# A nanobody interface on an Emticicia LytTR family regulator

The nanobody covers a surface of β-strands and adjoining loops on its target, a LytTR family transcriptional regulator from Emticicia. Structures and binding effects alike are computational predictions, with no experimental measurement behind them.

Target sequence: MMIQEPLLQLGWRTKIDPFTILFMRADSNYTEVHLNNGNMILSATSLGRLAKRLPSCQFIRPNRSVLVNLDFLTEYQRRDKSIKLNNNEVIQVSRRRTKQVTRSINTY

Starting nanobody (VHH): QVQLQESGGGLVQAGGSLRLSCVASGRTSGLIGYVWFRQAPGKERKFVAAILEDEIVYAESVKGRFTISRDNAKNTVHLQMNSLKPEDTAVYYCHSNLERTFRDYWGKGTQVTVSS

A model of the two together, with the target as the first chain:
Amino acid sequence: MMIQEPLLQLGWRTKIDPFTILFMRADSNYTEVHLNNGNMILSATSLGRLAKRLPSCQFIRPNRSVLVNLDFLTEYQRRDKSIKLNNNEVIQVSRRRTKQVTRSINTY
Amino acid sequence: QVQLQESGGGLVQAGGSLRLSCVASGRTSGLIGYVWFRQAPGKERKFVAAILEDEIVYAESVKGRFTISRDNAKNTVHLQMNSLKPEDTAVYYCHSNLERTFRDYWGKGTQVTVSS
Repeated sequence: MMIQEPLLQLGWRTKIDPFTILFMRADSNYTEVHLNNGNMILSATSLGRLAKRLPSCQFIRPNRSVLVNLDFLTEYQRRDKSIKLNNNEVIQVSRRRTKQVTRSINTY
Repeated sequence: QVQLQESGGGLVQAGGSLRLSCVASGRTSGLIGYVWFRQAPGKERKFVAAILEDEIVYAESVKGRFTISRDNAKNTVHLQMNSLKPEDTAVYYCHSNLERTFRDYWGKGTQVTVSS
């Protein structure tokens, strides 16, 4: 028996497998969905709404504009308040989110 | 395979207008929608406008000046650019994804130059 995560709906007909998401980055009126294979999809759905549809045990929000898949996190530098992904992307952790991010990473 | 080809760039004075076109060819029936990006020399590529399924999105810097539209019968998307400013100077790229695999397709770009 195979257990599969629900698909994430990005638009009216567009759905993706959450396991393929590396990270998402928001601008005020759109979200960039970056996949682990290097492809990028633009979504008109806000980052906040997309985040609510994803498992909170697997995705963390280090700052207001970025959501990160913990499966692809390679490094967490607490002194610099930064996380690094397997594509060498470096993402800053906002001060107000540091405790929550640290807890999520430690329990993953 | 899908190929995207931009056209309509050129040199224009500030306050002027240009209309860009992006023609999609190949197996286009599976594309999600179309996005315009732009890249100024020495800068990162930035989002401009998108038409995604039934939704249209604009970058804040172009709202009210740029209009995206598409002609599904011709597999063409247009970007009408009015009230152009020198900061709109960039290479403009057309982008799309396949619906099922999310494979990226990018055009080669068209240069827009706005003189003051």

Numbering is sequential along each chain and follows no antibody scheme. Initially, the binder's CDR2 meets the target loop from Gly11 to Thr14, CDR3 reaches the target strand around Met40, and framework residues rest against target Tyr30, Met40 and Leu42. Each variant is made from, and compared with, the best design so far.

## CDR3 and the surface from target Arg13 to Ile41

E99L replaces binder Glu99, which forms a salt bridge with target Arg13. Predicted binding moves in neither direction, and the starting design stays. Leu99 lies against target Arg13 and Thr14, so nonpolar contact may compensate for the lost charge pair.

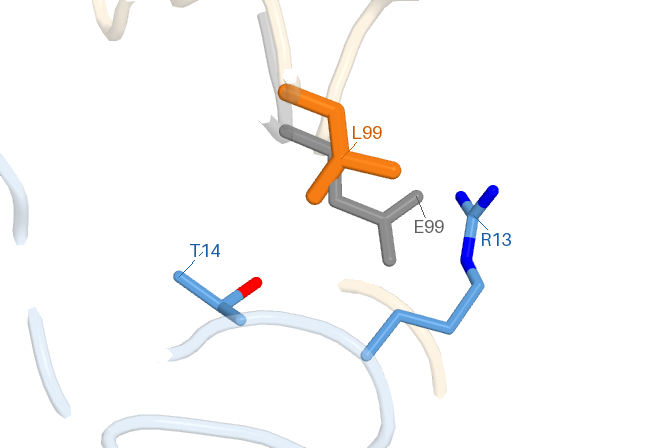
E99L is shown with target Arg13 and Thr14, with the old side chain gray, the new one orange and target residues blue. Here and below, any dashes link polar atoms that lie close in one sampled model; the text follows the consensus of the predictions, so the two can differ.

The next variant combines D54L, E99K and D104L. Binder Asp54 grazes target Trp12, Glu99 pairs with target Arg13, and Asp104 contacts target Asn39 and hydrogen-bonds to the Met40 backbone. There is reason to expect far weaker binding, and the variant is dropped. It has no reliable bound position. Lysine may repel target Arg13, and a leucine side chain cannot hydrogen-bond, but these effects are not separated.

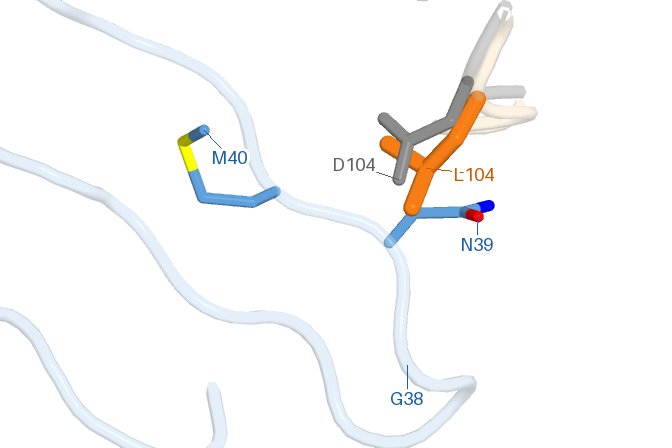
D104L is overlaid on the earlier pose beside target Gly38, Asn39 and Met40.

F102L shrinks binder Phe102, which touches target Thr14, Lys15, Ile16, Leu35 and Ile41. The variant is predicted to perform far better against the target and becomes the best design so far. Leu102 retains target Thr14, Ile16 and Leu35, and the pose shifts. Binder His95 gains a hydrogen bond to the target Met40 backbone, and binder Glu53 a salt bridge with target Arg13, although binder Leu52 loses contacts. The smaller side chain may let the nanobody settle more favorably on this hydrophobic patch.

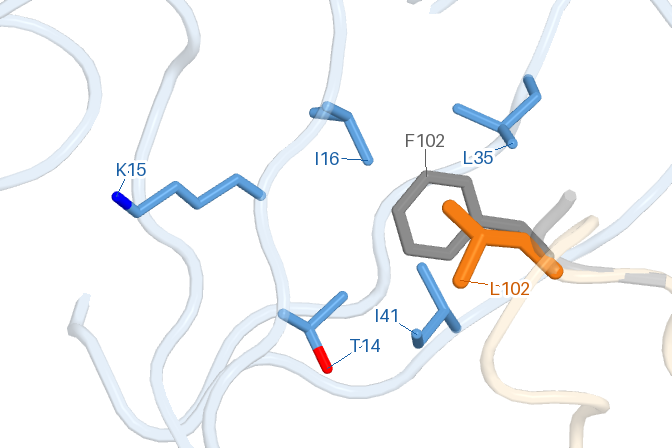
F102L is shown with target Thr14, Lys15, Ile16, Leu35 and Ile41.

V35R, Y58L and D104Q come together. Binder Val35 and Tyr58 skim target Leu42 and Tyr30, respectively, while Asp104 bonds with target Asn39 and Met40. Incorporating the set is expected to reduce affinity sharply, so it is discarded. No dependable pose emerges. A long, charged arginine may fit poorly beside target Leu42, though it is not tested alone.

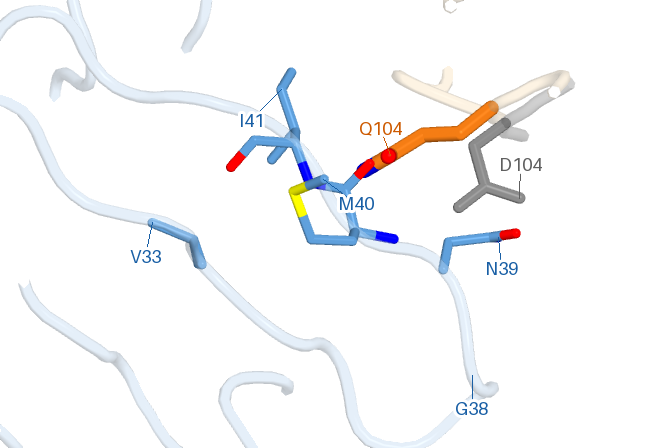
D104Q is overlaid on the earlier pose near target Val33 and Gly38 to Ile41.

R103E reverses the charge of binder Arg103, which only brushes target Asn39. With it in place, modelled binding is about the same, and it is not kept. Glu103 is equally peripheral, which probably explains the tolerance.

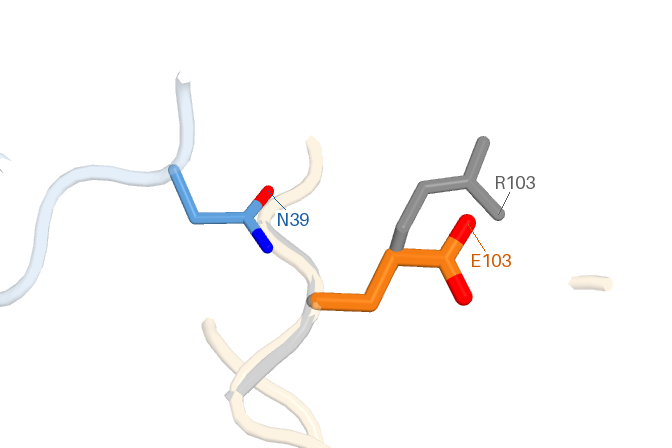
R103E is shown beside target Asn39.

D54K, E99L and D104Q alter binder Asp54 and Glu99, both now without stable target contacts, and Asp104, which holds target Asn39 and Met40. The variant shows improved predicted binding, and all three substitutions are carried forward. Lys54 rests on target Trp12, Leu99 meets target Arg13, and Gln104 keeps the old contacts while adding a hydrogen bond to the target Gly38 backbone. Added packing and glutamine's longer, donor-bearing side chain may both contribute.

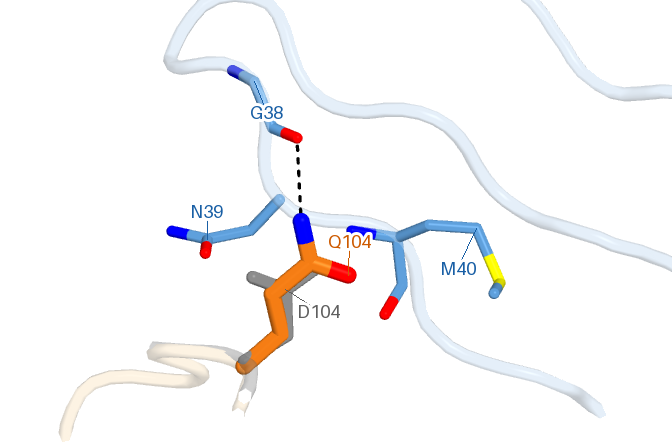
D104Q is shown with target Gly38, Asn39 and Met40.

## The target backbone around Trp12 and Met40

G33N adds a side chain at binder Gly33, a CDR1 residue with no persistent target contact. Computed binding stays about level, and the substitution is not adopted. Asn33 hydrogen-bonds to the target Leu42 backbone and binder Leu52 regains its packing, but losses at target Asp27 and Tyr30 may offset these gains.

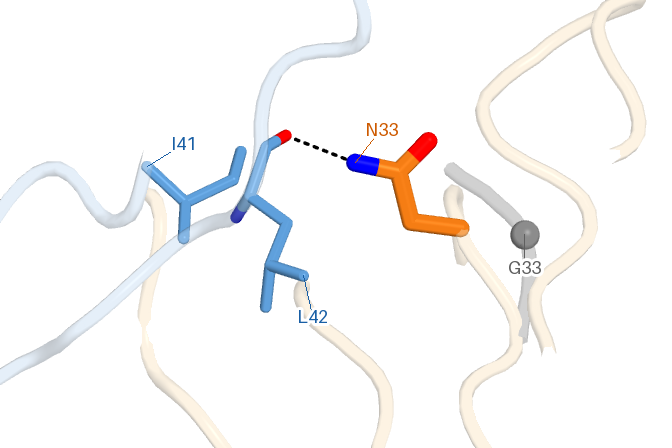
G33N is shown with target Ile41 and Leu42.

Y58K, L99Y and R103L replace binder Leu99, which lies on target Arg13, and binder Tyr58 and Arg103, which graze target Tyr30 and Asn39. Weaker binding is expected, and the variant is set aside. The new residues make much the same contacts, leaving the decline unexplained.

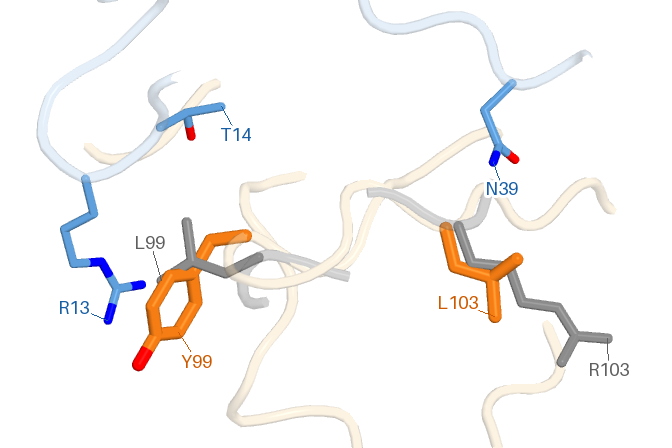
L99Y and R103L are shown with target Arg13, Thr14 and Asn39.

E53W is combined with A59G and R103H. Binder Glu53 hydrogen-bonds to target Thr14 and the backbone of Trp12 and Arg13, whereas binder Ala59 and Arg103 only skim target Ser28 and Asn39. The variant is predicted to perform far worse than the best design so far, which stays. Trp53 keeps some loop contacts but loses target Gly11 and the Arg13 backbone bond, and binder Leu99 leaves target Arg13. The bulky indole may suit this loop poorly, although the other substitutions could contribute.

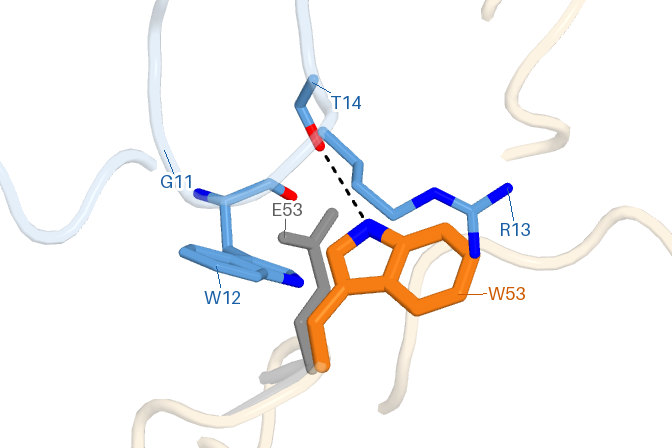
E53W is shown with target Gly11, Trp12, Arg13 and Thr14.

N97F replaces binder Asn97, which hydrogen-bonds to the target Met40 backbone and touches Ile41. This substitution alone is predicted to reduce affinity greatly and is rejected. The nanobody can no longer be placed with confidence. Phenylalanine is larger and lacks the amide, suggesting that the strand needs a compact polar partner here.

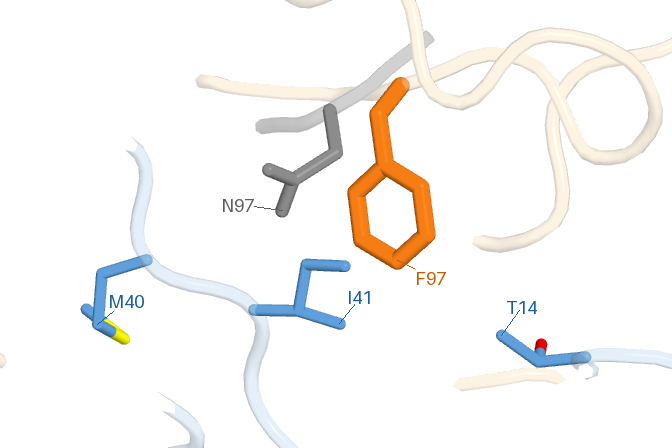
N97F is shown with target Thr14, Met40 and Ile41.

L31T, H95N and N97R change binder Leu31, which has no stable contact, and His95 and Asn97, which both bond to the target Met40 backbone. With these in place, modelled binding is far worse, and none is kept. The bound position is uncertain. The result fits a need for a small residue at binder position 97 without isolating that cause.

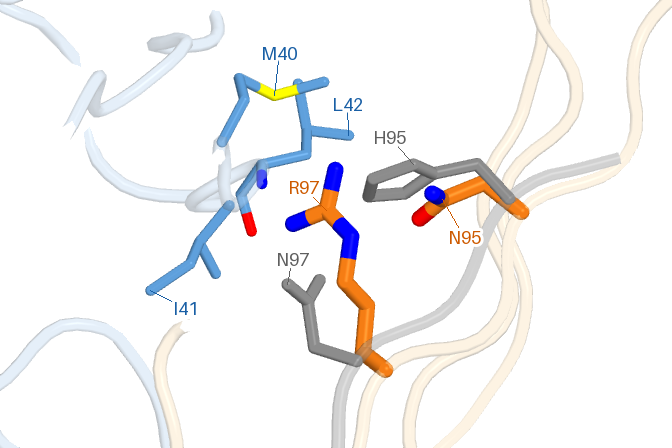
N97R and H95N are overlaid on the earlier pose beside target Met40, Ile41 and Leu42.

R103E is tried again, now alongside binder Gln104, with Arg103 still grazing target Asn39. The variant shows essentially unchanged predicted binding and is not retained. Glu103 again makes only marginal contact, suggesting that charge here matters little by itself.

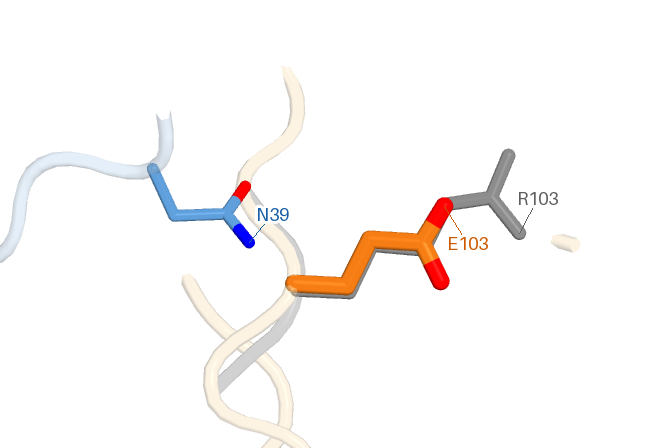
R103E is shown next to target Asn39.

Y58I, H95Q and L99D affect binder Tyr58, lightly touching target Tyr30; His95, packed and bonded to target Met40; and Leu99, resting on target Arg13. Predicted binding falls steeply, and the set is dropped. Without a trustworthy pose the cause is unclear, though disturbing the Met40 contact is one possibility.

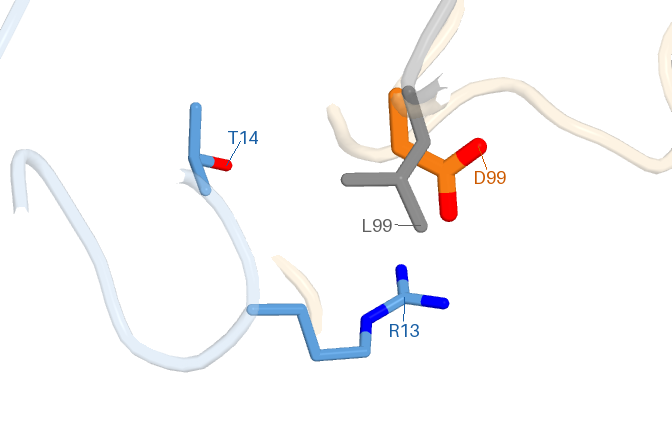
L99D is overlaid on the earlier pose beside target Arg13 and Thr14.

## The target Leu42 strand and the interface rim

G33N, R100E and R103E are combined. Binder Gly33 and Arg100 lack steady contacts, and Arg103 brushes target Asn39. There is reason to expect stronger binding, and this becomes the best design so far. Asn33 bonds to the target Leu42 backbone, and binder Phe37 and Leu52 close onto that residue, while binder His95 loses its hydrogen bond. Neither glutamate gains a contact. Since G33N and R103E are each neutral alone, the gain presumably involves R100E or the combination, perhaps through long-range attraction to a target rich in basic residues.

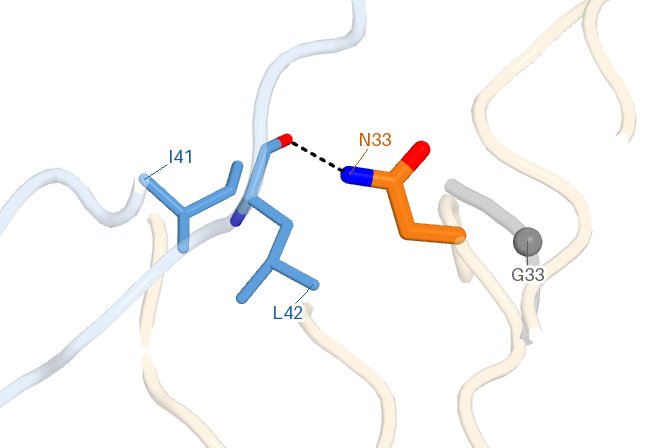
G33N is shown beside target Ile41 and Leu42.

K54D, E103R and Q104N replace binder Lys54 on target Trp12, Glu103 near target Asn39, and Gln104, which bonds to the target backbone at Gly38 and Met40. The variant is predicted to perform worse and is not kept. Asp54 bonds to the target Trp12 backbone and Arg103 remains peripheral, while Asn104 misses target Gly38. The shorter reach may matter, as may lost packing by binder Phe37 and His95.

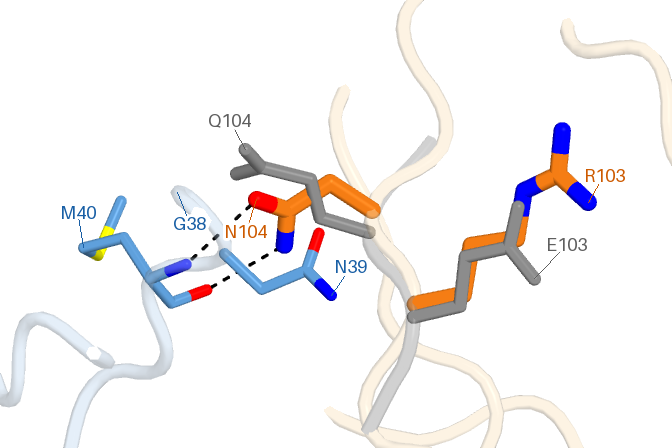
Q104N and E103R are shown with target Gly38, Asn39 and Met40.

I32T, E53K and L99A all face one target loop. Binder Ile32 and Leu99 lean on target Arg13, and Glu53 bonds to the target backbone from Trp12 to Thr14. Incorporating them is expected to lower affinity greatly, so they are discarded. No reliable pose is found. Lysine cannot accept hydrogen bonds as glutamate does, and the two smaller residues probably offer less packing.

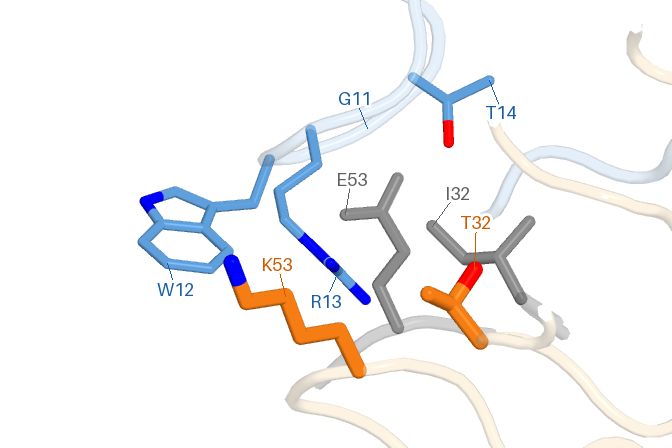
E53K and I32T are overlaid on the earlier pose beside target Gly11 to Thr14.

L52Y enlarges binder Leu52, which lies across target Leu42, Ser43 and Ala44. With tyrosine in place, computed binding is far worse, and leucine stays. Tyr52 trades that packing for a hydrogen bond to the target Leu42 backbone, while binder Asn33 and Phe37 lose their hold on the same residue. The ring probably displaces its neighbors at a cost the new bond cannot repay.

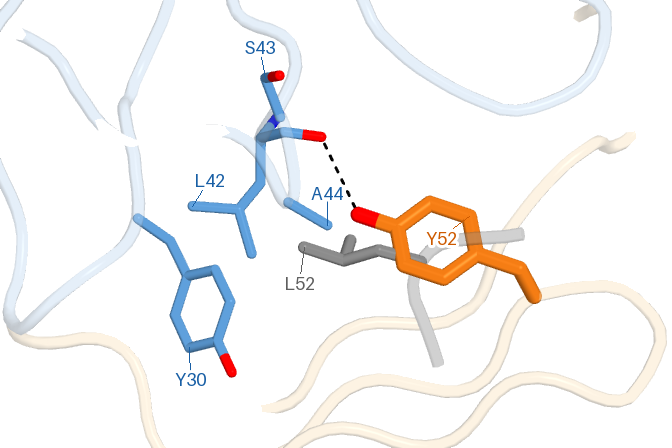
L52Y is shown with target Tyr30, Leu42, Ser43 and Ala44.

N33L, V57H and L99I change binder Asn33, bonded to the target Leu42 backbone; Val57, against target Asn29; and Leu99, against target Arg13 and Thr14. The variant shows greatly reduced predicted binding and is dropped. Its placement is unresolved. Leucine removes the hydrogen-bonding amide, but altered shape at either other position could also be responsible.

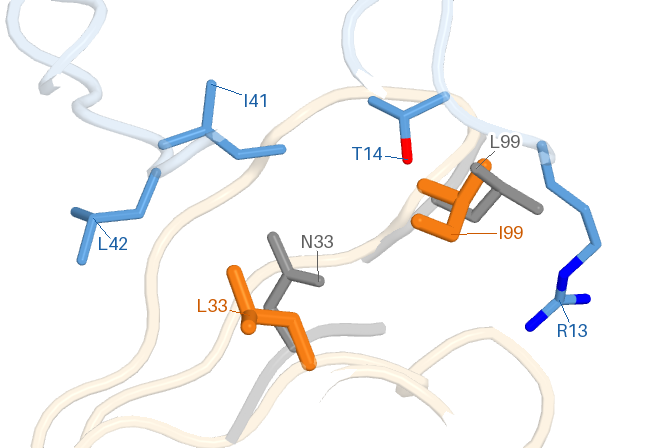
L99I and N33L are overlaid on the earlier pose with target Arg13, Thr14, Ile41 and Leu42.

## The whole interface

The best design overall carries G33N, D54K, E99L, R100E, F102L, R103E and D104Q. It has a confidently modelled interface and is predicted to bind far better than the starting nanobody.

Final sequence: QVQLQESGGGLVQAGGSLRLSCVASGRTSGLINYVWFRQAPGKERKFVAAILEKEIVYAESVKGRFTISRDNAKNTVHLQMNSLKPEDTAVYYCHSNLLETLEQYWGKGTQVTVSS

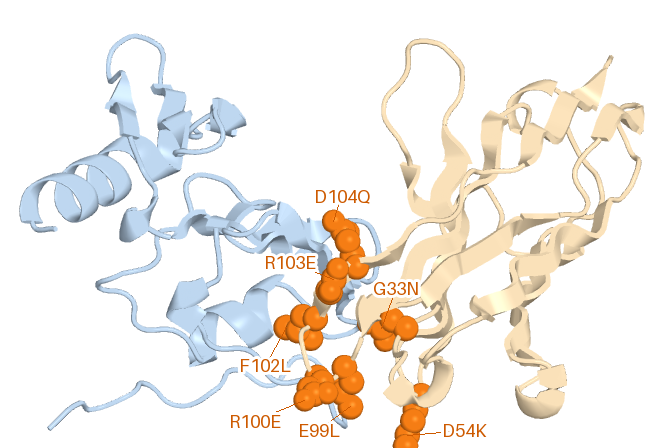
The final complex shows the target in pale blue, the binder in pale orange and side chains differing from the start as orange spheres.

The predictions favor polar binder side chains that meet exposed target backbone: Glu53 at the Trp12–Thr14 loop, Asn97 at Met40, Gln104 at Gly38 and Met40, and Asn33 at Leu42. Of these, only Asn97 is shown to matter by a single substitution.

Around these bonds, they favor moderately sized hydrophobic residues, most clearly binder Leu102 on target Ile16 and Leu35, and binder Leu52 on target Leu42 to Ala44. Binder Phe37, Phe47 and His95 together cover target Tyr30, Met40 and Leu42, while binder Lys54 and Leu99 rest on target Trp12 and Arg13. Glutamates at binder positions 100 and 103 are favored only as part of a combination.

The predictions argue against the aromatic residues tried at binder positions 52, 97 and 102. Less certainly, because the evidence comes from combined substitutions, they also disfavor replacing binder Glu53 or His95, shortening Gln104, or placing arginine at position 35.